Researcher: Which surface of the target does this minibinder cover? The target is a dienelactone hydrolase family protein from Bacillaceae.

Target sequence: MSKVFEFSEDLGKAHEILQHVLTEYNIDTSRLYSTGLSQGGYGTFNLNIKYPNLFAAMVPIAGGGDPAEANKLIDKPIWAFHAEDDAVIPVAHTRDMIEAIKHAGGSPIYTEYPKELGYNHGSWVPAYANSEMIEWVFKQVNKKQ

Starting binder: LLLKLLPADDDDDEEAIALVIIADGPLPDGGGLSPEEVEKLLEKAIKRILKKGKKILKEEKDKDKDKDKDKASPSPSSSSSKILFVLFRFR

Co-folded model of the target and the binder:
């Protein structure tokens, strides 16, 4: 449980790869967007907690974040997704984090799929088809310097 | 770690690309789908997302023109900056 909230060695390598890509390509650094599903959903939270000024938006799916770190995300554009019936990663892992961020003063968006839809651990399928989320993501611009 | 760069369509210099970072992990990501099914569906979703992102960016630029007074705006885009959509997936 708490290990999924730690900034893993693999996530550090992912960050190094990202930095390399930023030097090789002409990337608009005000429009970097992050997302991930399952263990990558935790990774999305953990990456943005450690580097809160790097991405313009984050879309964690079927994962979760450490509520004790919620204050680091109060200015982040966040749209999180989880299915109520997820039998692999409990929906509470996203619910608790979203609630902690709200209580700290943030304004995250959260879409939860009811169990009757039967998505279980496959909530990334409808999440990545959600046109409202896609339009919202690409309108975000990182103004931190 | 595996790295994939996915453009929105077949152009190499498009305005949006995805960096897909794939690592092994202890938790499944598929919800009952095979790894091949997850990869196929996810790549399709990423390409669709990137195509919508390009369209949204072009529409934002068009709104800045006020309408239009210029059909003559053939200025070649002087910006070749790319939008990067980073996705973390663990197998």
């Amino acid at each position: 449980m708490s290990k999924v909230f730690e900034f893993s060695e693999d996530l550090g390598k992912a960050h190094e790869i990202l930095q390399h890509v930023l030097t090789e390509y002409n990337i608009d650094t005000s429009r970097l967007y992050s997302t991930g599903l399952s263990q990558g959903g935790y990774g999305t939270f953990n990456l943005n907690i450690k580097y809160p000024n790097l991405f313009a938006a984050m879309v964690p799916i079927a994962g979760g974040g450490d509520p004790a770190e919620a204050n680091k995300l109060i200015d982040k554009p966040i749209w999180a997704f989880h299915a109520e019936d997820d039998a692999v990663i409990p929906v509470a892992h996203t619910r608790d984090m979203i609630e902690a961020i709200k209580h700290a003063g943030g304004s995250p968006i959260y879409t939860e799929y009811p169990k009757e839809l039967g998505y279980n651990h496959g909530s990334w399928v409808p999440a990545y088809a959600n046109s409202e989320m896609i339009e919202w993501v690409f309108k975000q611009v990182n103004k931190k310097q | 770690l595996l790295l994939k760069l996915l453009p929105a369509d077949d152009d190499d210099d498009e305005e949006a690309i995805a960096l897909v970072i794939i690592a092994d992990g202890p938790l499944p990501d598929g919800g009952g789908l095979s790894p091949e099914e997850v990869e196929k569906l996810l790549e399709k979703a990423i390409k669709r997302i990137l195509k919508k992102g390009k369209k949204i960016l072009k529409e934002e630029k068009d709104k800045d023109k006020d309408k239009d007074k210029d059909k003559a705006s053939p200025s070649p885009s002087s910006s070749s900056s790319k939008i990067l959509f980073v996705l973390f997936r663990f197998r």

Modeller: It covers the target's strand from L32 to L37 and the flanking helices, with A14 and I17 on one side and W124, Y128 and F138 on the other. The binder's third strand starts out paired with that target strand. Every structure and outcome here is computed, not measured.

Researcher: The first candidate is A16L, at a binder loop alanine with no lasting target contact. What happens?

Modeller: Predicted affinity rises, making this the current lead. L16 reaches target F138, as do binder L57 and F85. The larger side chain probably helps gather a hydrophobic cluster around that ring.

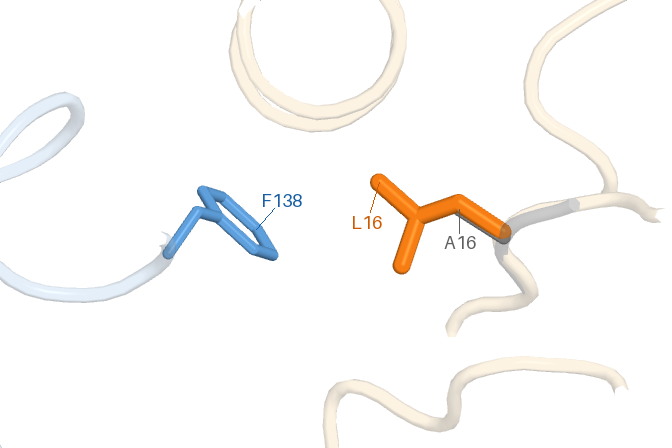
A16L beside target F138, with the old side chain gray, the new one orange and target residues blue. Dashes in these pictures mark polar contacts in a single prediction; the text follows the consensus of the predictions, so the two can differ.

Researcher: And P28E/F90V? The loop proline touches target L37, and the third-strand phenylalanine meets target L11, Q39 and G40.

Modeller: The pair is predicted to weaken binding and is dropped. E28 makes a backbone hydrogen bond to target H121, while V90 keeps only target Q39. Lost aromatic bulk or a looser loop could be responsible.

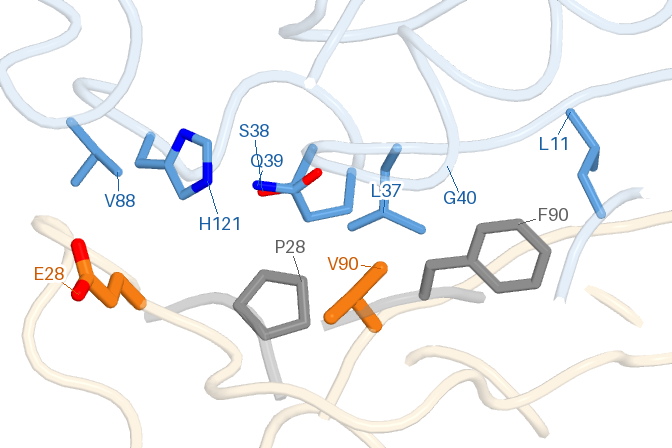
P28E/F90V with target L11, L37, Q39, G40 and H121.

Researcher: What about V86E/R89L in the third strand? V86 pairs its backbone with target Y33 and T35 and rests against target F55; R89 has no regular partner.

Modeller: Predicted affinity falls sharply. The binder shifts, E86 loses the valine's contacts, and L89 meets target A14. A charge at a hydrophobic spot plausibly disrupts the strand pairing, though neither swap is isolated.

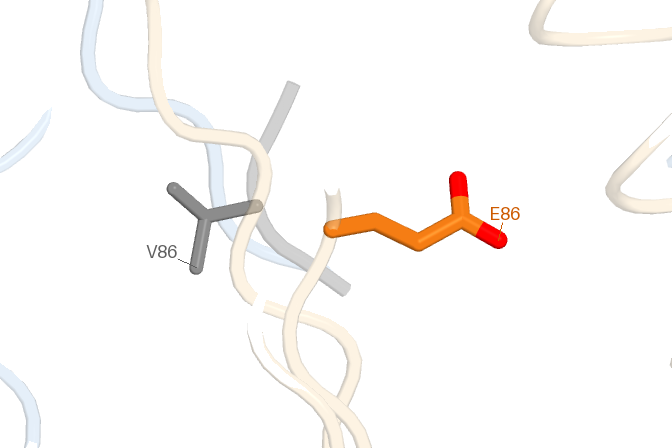
V86E, with the old binder overlaid on the new pose and no target residue near enough to draw.

Researcher: How does L3Y/K52I fare? L3, in the first strand, touches target I17, and K52, in the helix, lies against target S131 and I134.

Modeller: It is predicted to strengthen binding, and both swaps carry forward. Y3 keeps target I17, while I52 adds target E135 to the lysine's partners. Isoleucine may suit the nonpolar I134 better, but the whole pose also moves: binder L16 leaves target F138, and the binder's second strand takes over the pairing. Neither swap can claim the gain alone.

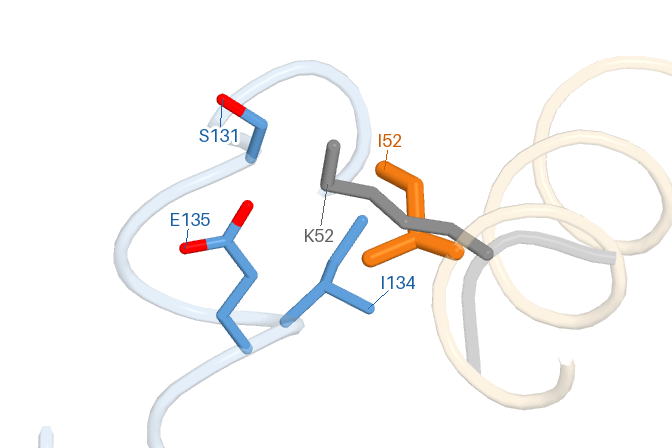
K52I with target S131, I134 and E135.

Researcher: Then P28K/F88Y? P28 now touches target L37 and H121, with a backbone hydrogen bond to W124. Third-strand F88 sits on target A14 and I17.

Modeller: There is a large fall in predicted affinity, so the current lead stands. K28 loses the proline's contacts. Y88 touches target D10 and A14 and hydrogen bonds to D10's backbone. Binder A18 also loses its backbone bond to target R31, so the new polar contact apparently cannot offset the wider disruption.

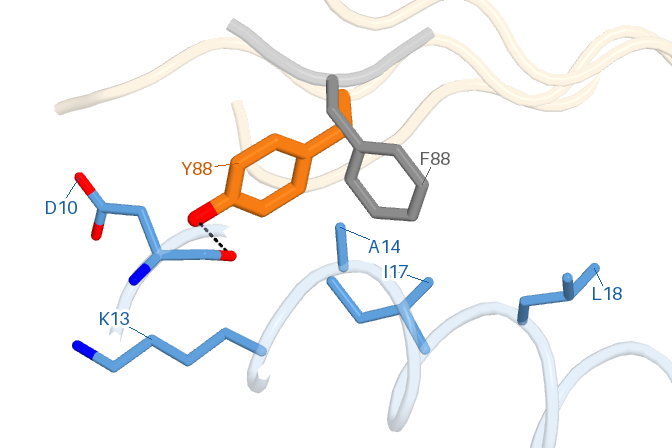
F88Y with target D10, K13, A14, I17 and L18.

Researcher: What of I83V/F85L, also in the third strand? I83 touches target F138, and F85 has no stable contact.

Modeller: Predicted affinity is about the same, and neither is kept. In a shifted pose, V83 meets target R31 and Y33, and L85 meets target Y33 and T35. The binder seems to trade one arrangement for a comparable one.

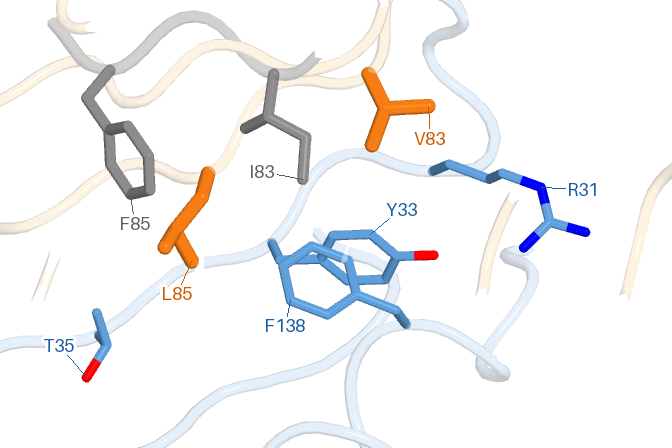
I83V/F85L with target R31, Y33, T35 and F138, the old binder overlaid on the new pose.

Researcher: And A18L/I56Y? Second-strand A18 touches target I27 and pairs with the backbone of R31 and Y33. Helical I56 meets target E135, F138 and K139.

Modeller: Predicted binding hardly changes, so the current lead stays. The new leucine adds target L32, and Y56 keeps the same partners. Both sites appear to accept more bulk without needing it.

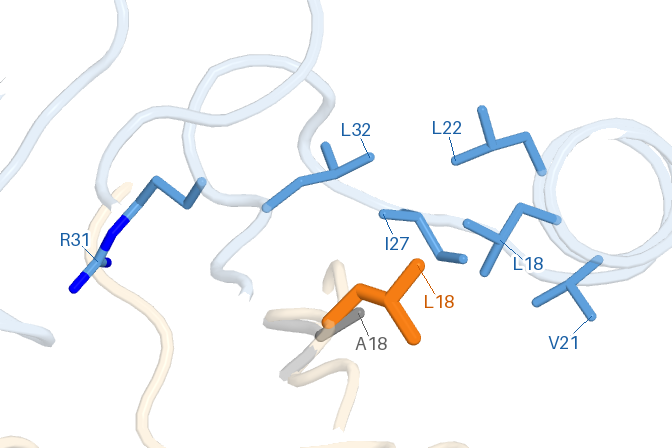
A18L with target I27, R31, L32 and their neighbours.

Researcher: What does D29P/G30I do? In this binder loop, D29 only grazes target G122, and G30 brushes target Y119 through G122.

Modeller: Predicted affinity rises, and this becomes the current lead. I30 settles against target G122 and W124, while P29 makes no sustained contact. Isoleucine offers the tryptophan a nonpolar surface that glycine lacks, and proline may stiffen the loop; either or both could help.

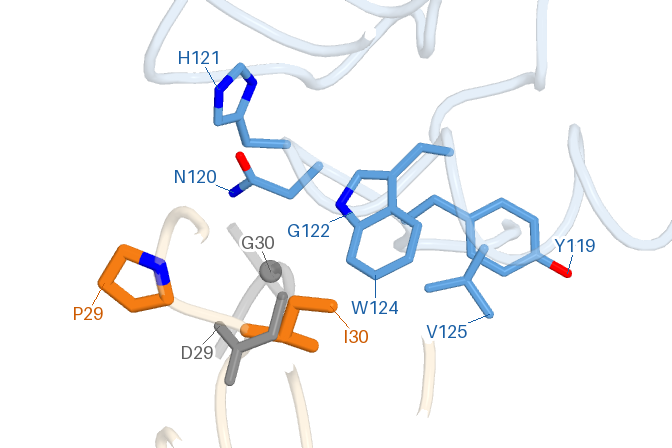
D29P/G30I with target Y119 through G122, W124 and V125.

Researcher: How about L16F/A23L? L16 now touches target Y25 and I27, with backbone bonds to N26 and D28. Second-strand A23 meets target L37.

Modeller: This candidate ties in predicted affinity and is set aside. F16 keeps those contacts except target I27, and L23 still meets target L37. The larger side chains find no new partners, which may explain the tie.

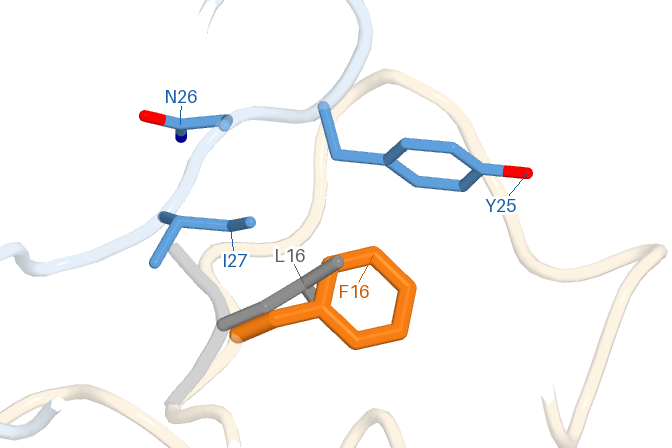
L16F with target Y25, N26 and I27.

Researcher: And E15I/I22L? Loop residue E15 touches target N26 and the like-charged D28. Second-strand I22 pairs with target T35 and L37 and touches G40.

Modeller: Predicted affinity holds level, and the current lead remains. The pose shifts, leaving neither new residue in steady contact. Relief of charge repulsion might offset the lost pairing, but the contacts don't settle it.

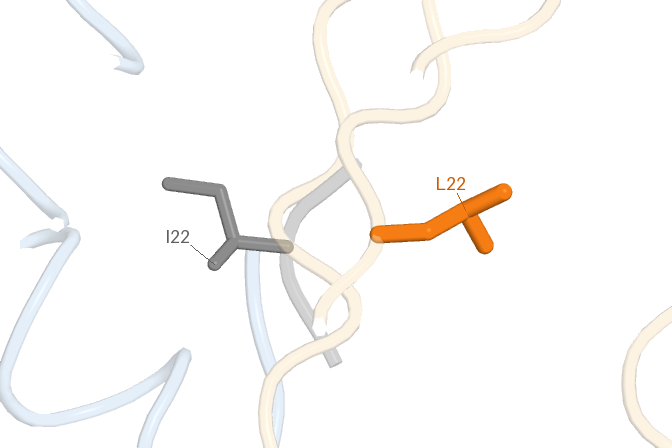
I22L, with the old binder overlaid on the new pose and no target residue near enough to draw.

Researcher: What about L1M/A18V? The terminal leucine rests on target K13 and A14, and A18 still touches target I27 beside its backbone bonds.

Modeller: No real change is predicted, so neither carries forward. M1 adds target D10 and V18 adds target L32, but binder L5 loses target Y25. Gains and losses may cancel.

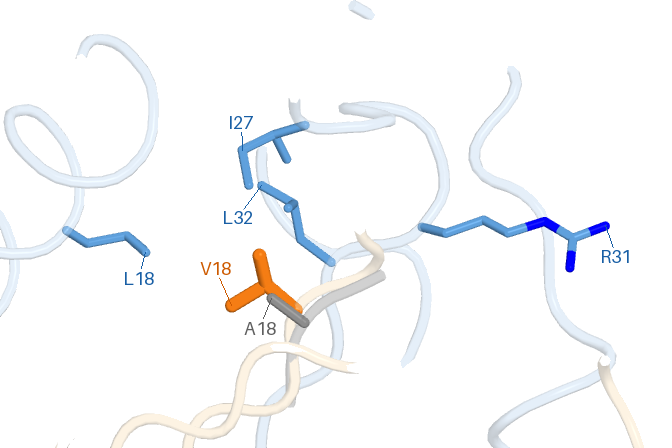
A18V with target L18, I27, R31 and L32.

Researcher: Then I17V/L57V? Binder I17, in the second strand, touches target R31 and F138, while helical L57 just skims R31.

Modeller: Predicted binding matches the current lead, which stays. V17 adds target Y33 and V57 meets target F138, while binder E60 loses its salt bridge to target R31. Smaller hydrophobic residues seem adequate here.

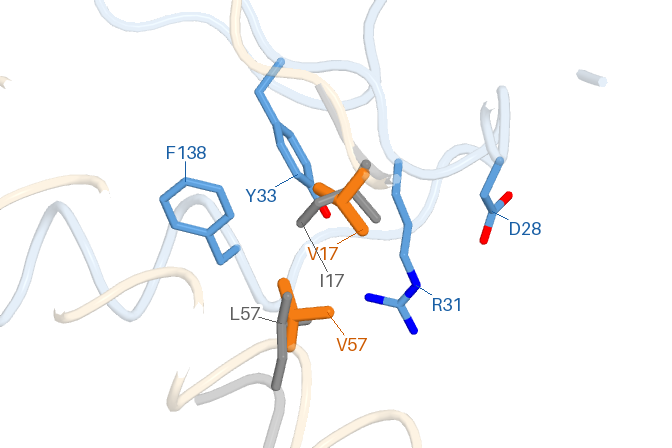
I17V/L57V with target D28, R31, Y33 and F138.

Researcher: What does A18M do alone, at that alanine against target I27?

Modeller: It leaves predicted affinity essentially unchanged and isn't kept. Methionine retains the backbone bonds and spans target L18, I27 and L32. There seems to be room here, but little reward for filling it.

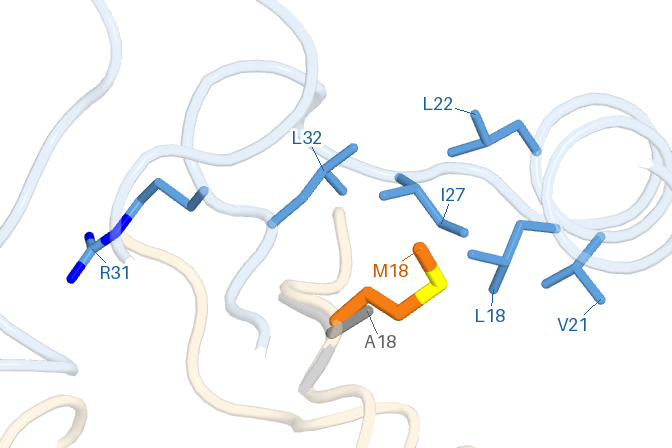
A18M with target L18, I27, R31 and L32.

Researcher: And A18M/V20T? Alongside A18's contacts, second-strand V20 touches target L18 and F55 and pairs with Y33 and T35.

Modeller: Predicted affinity is again similar, and the current lead holds. Yet the binder moves, and both new residues lack stable contacts. Since A18M alone preserves the pairing, threonine's hydroxyl may suit this nonpolar spot poorly. The contacts don't explain why no penalty follows.

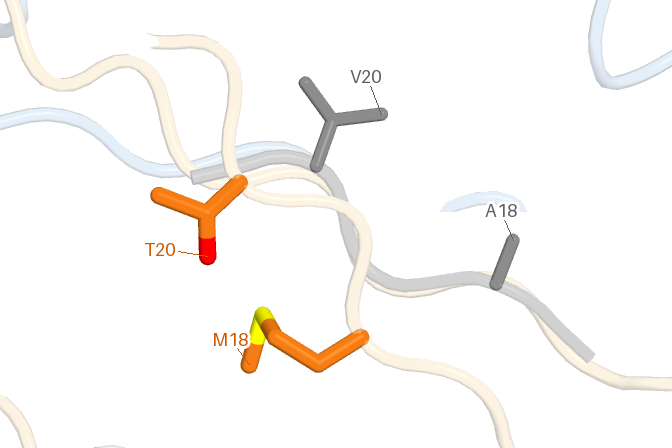
A18M/V20T, with the old binder overlaid on the new pose and no target residue near enough to draw.

Researcher: What if that valine against target L18 and F55 takes the swap V20I instead?

Modeller: Binding is predicted to be about as strong, so valine stays. I20 keeps the same partners and backbone bonds, probably because it is also nonpolar and beta-branched, a shape suited to strands.

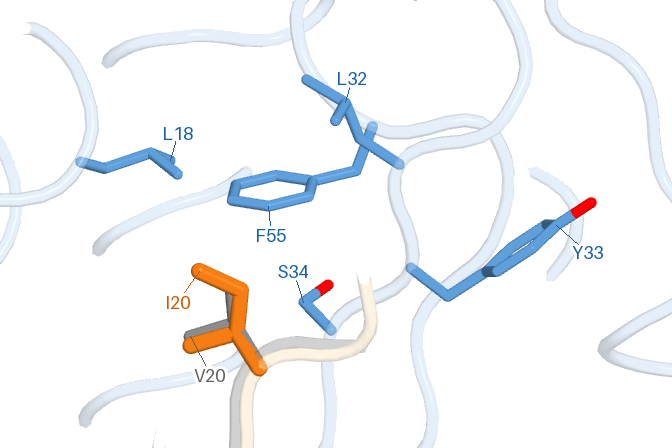
V20I with target L18, L32, Y33, S34 and F55.

Researcher: How does A18L/L27V compare? A18 meets target I27, and the binder's loop residue L27 touches target L37 and W124.

Modeller: Predicted affinity barely moves, and the pair is left behind. The new leucine again adds target L32, while V27 retains only target W124. The loop's contact with L37 may be dispensable, or its loss compensated.

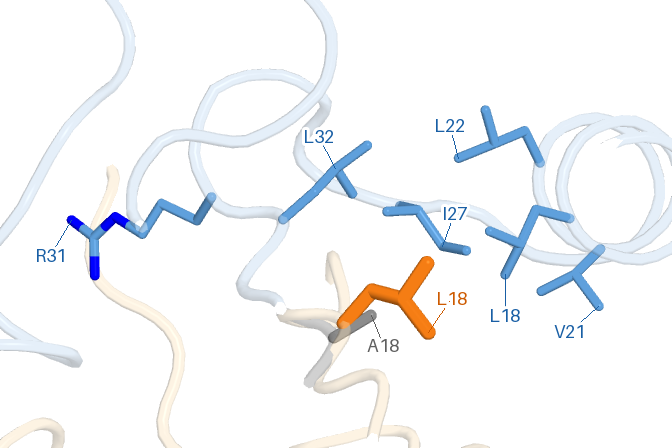
A18L with target L18, I27, R31 and L32.

Researcher: And A23G, removing the methyl group beside target L37?

Modeller: The prediction is roughly equal affinity, so alanine remains. G23 has no lasting contact and the pose shifts, bringing binder Y3 against target H20 and V21. Those contacts might make up the difference.

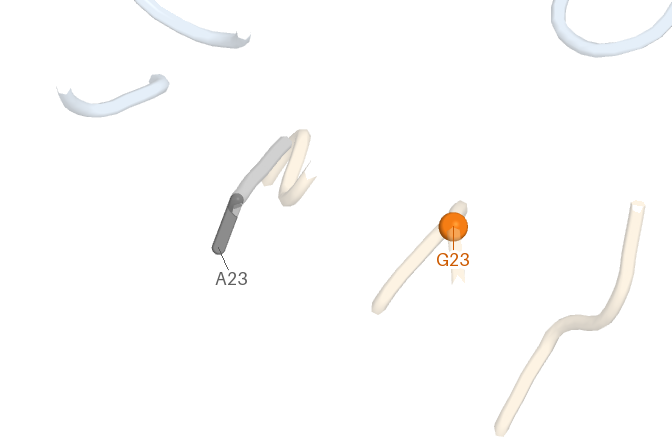
A23G, with the old binder overlaid on the new pose and no target residue near enough to draw.

Researcher: Which design comes out best overall?

Modeller: The one carrying A16L, L3Y/K52I and D29P/G30I. Its predicted affinity is far above the starting binder's, and its interface is modelled with confidence.

Final binder: LLYKLLPADDDDDEELIALVIIADGPLPPIGGLSPEEVEKLLEKAIKRILKIGKKILKEEKDKDKDKDKDKASPSPSSSSSKILFVLFRFR

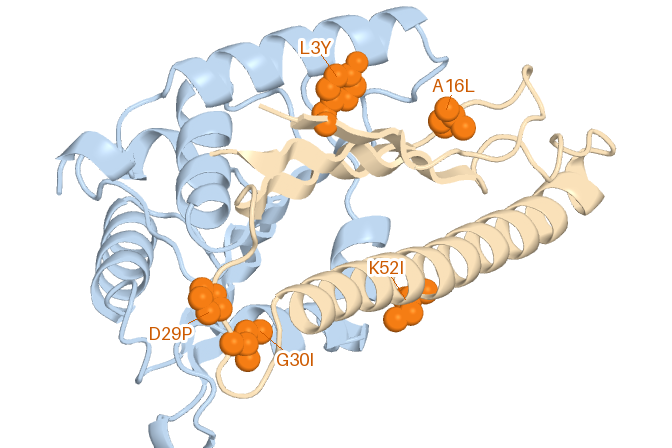
The final complex, with the target pale blue, the binder pale orange and side chains that differ from the start as orange spheres.

Researcher: So what does this target want from a binder?

Modeller: The predictions favor a paired strand with hydrophobic packing on both sides. Binder A18, V20 and I22 supply backbone bonds along target R31 to L37. Alanine suffices at position 18, and valine or isoleucine at 20 fits against target L18 and F55.

On one flank, they favor branched nonpolar residues in the binder's helix, with I49, I52 and I56 covering the patch around target I134 and F138. Binder I30, following P29, joins L27, V38, L41 and L42 around target W124. On the other flank, the binder's aromatic Y3, F88 and F90 cover the target helix from D10 to I17.

They disfavor candidates that put a charge on the paired strand facing target F55, or that replace binder P28 with a charged residue while altering F88 or F90, though each warning rests on paired swaps. Simply enlarging side chains along the paired strand brings no predicted gain.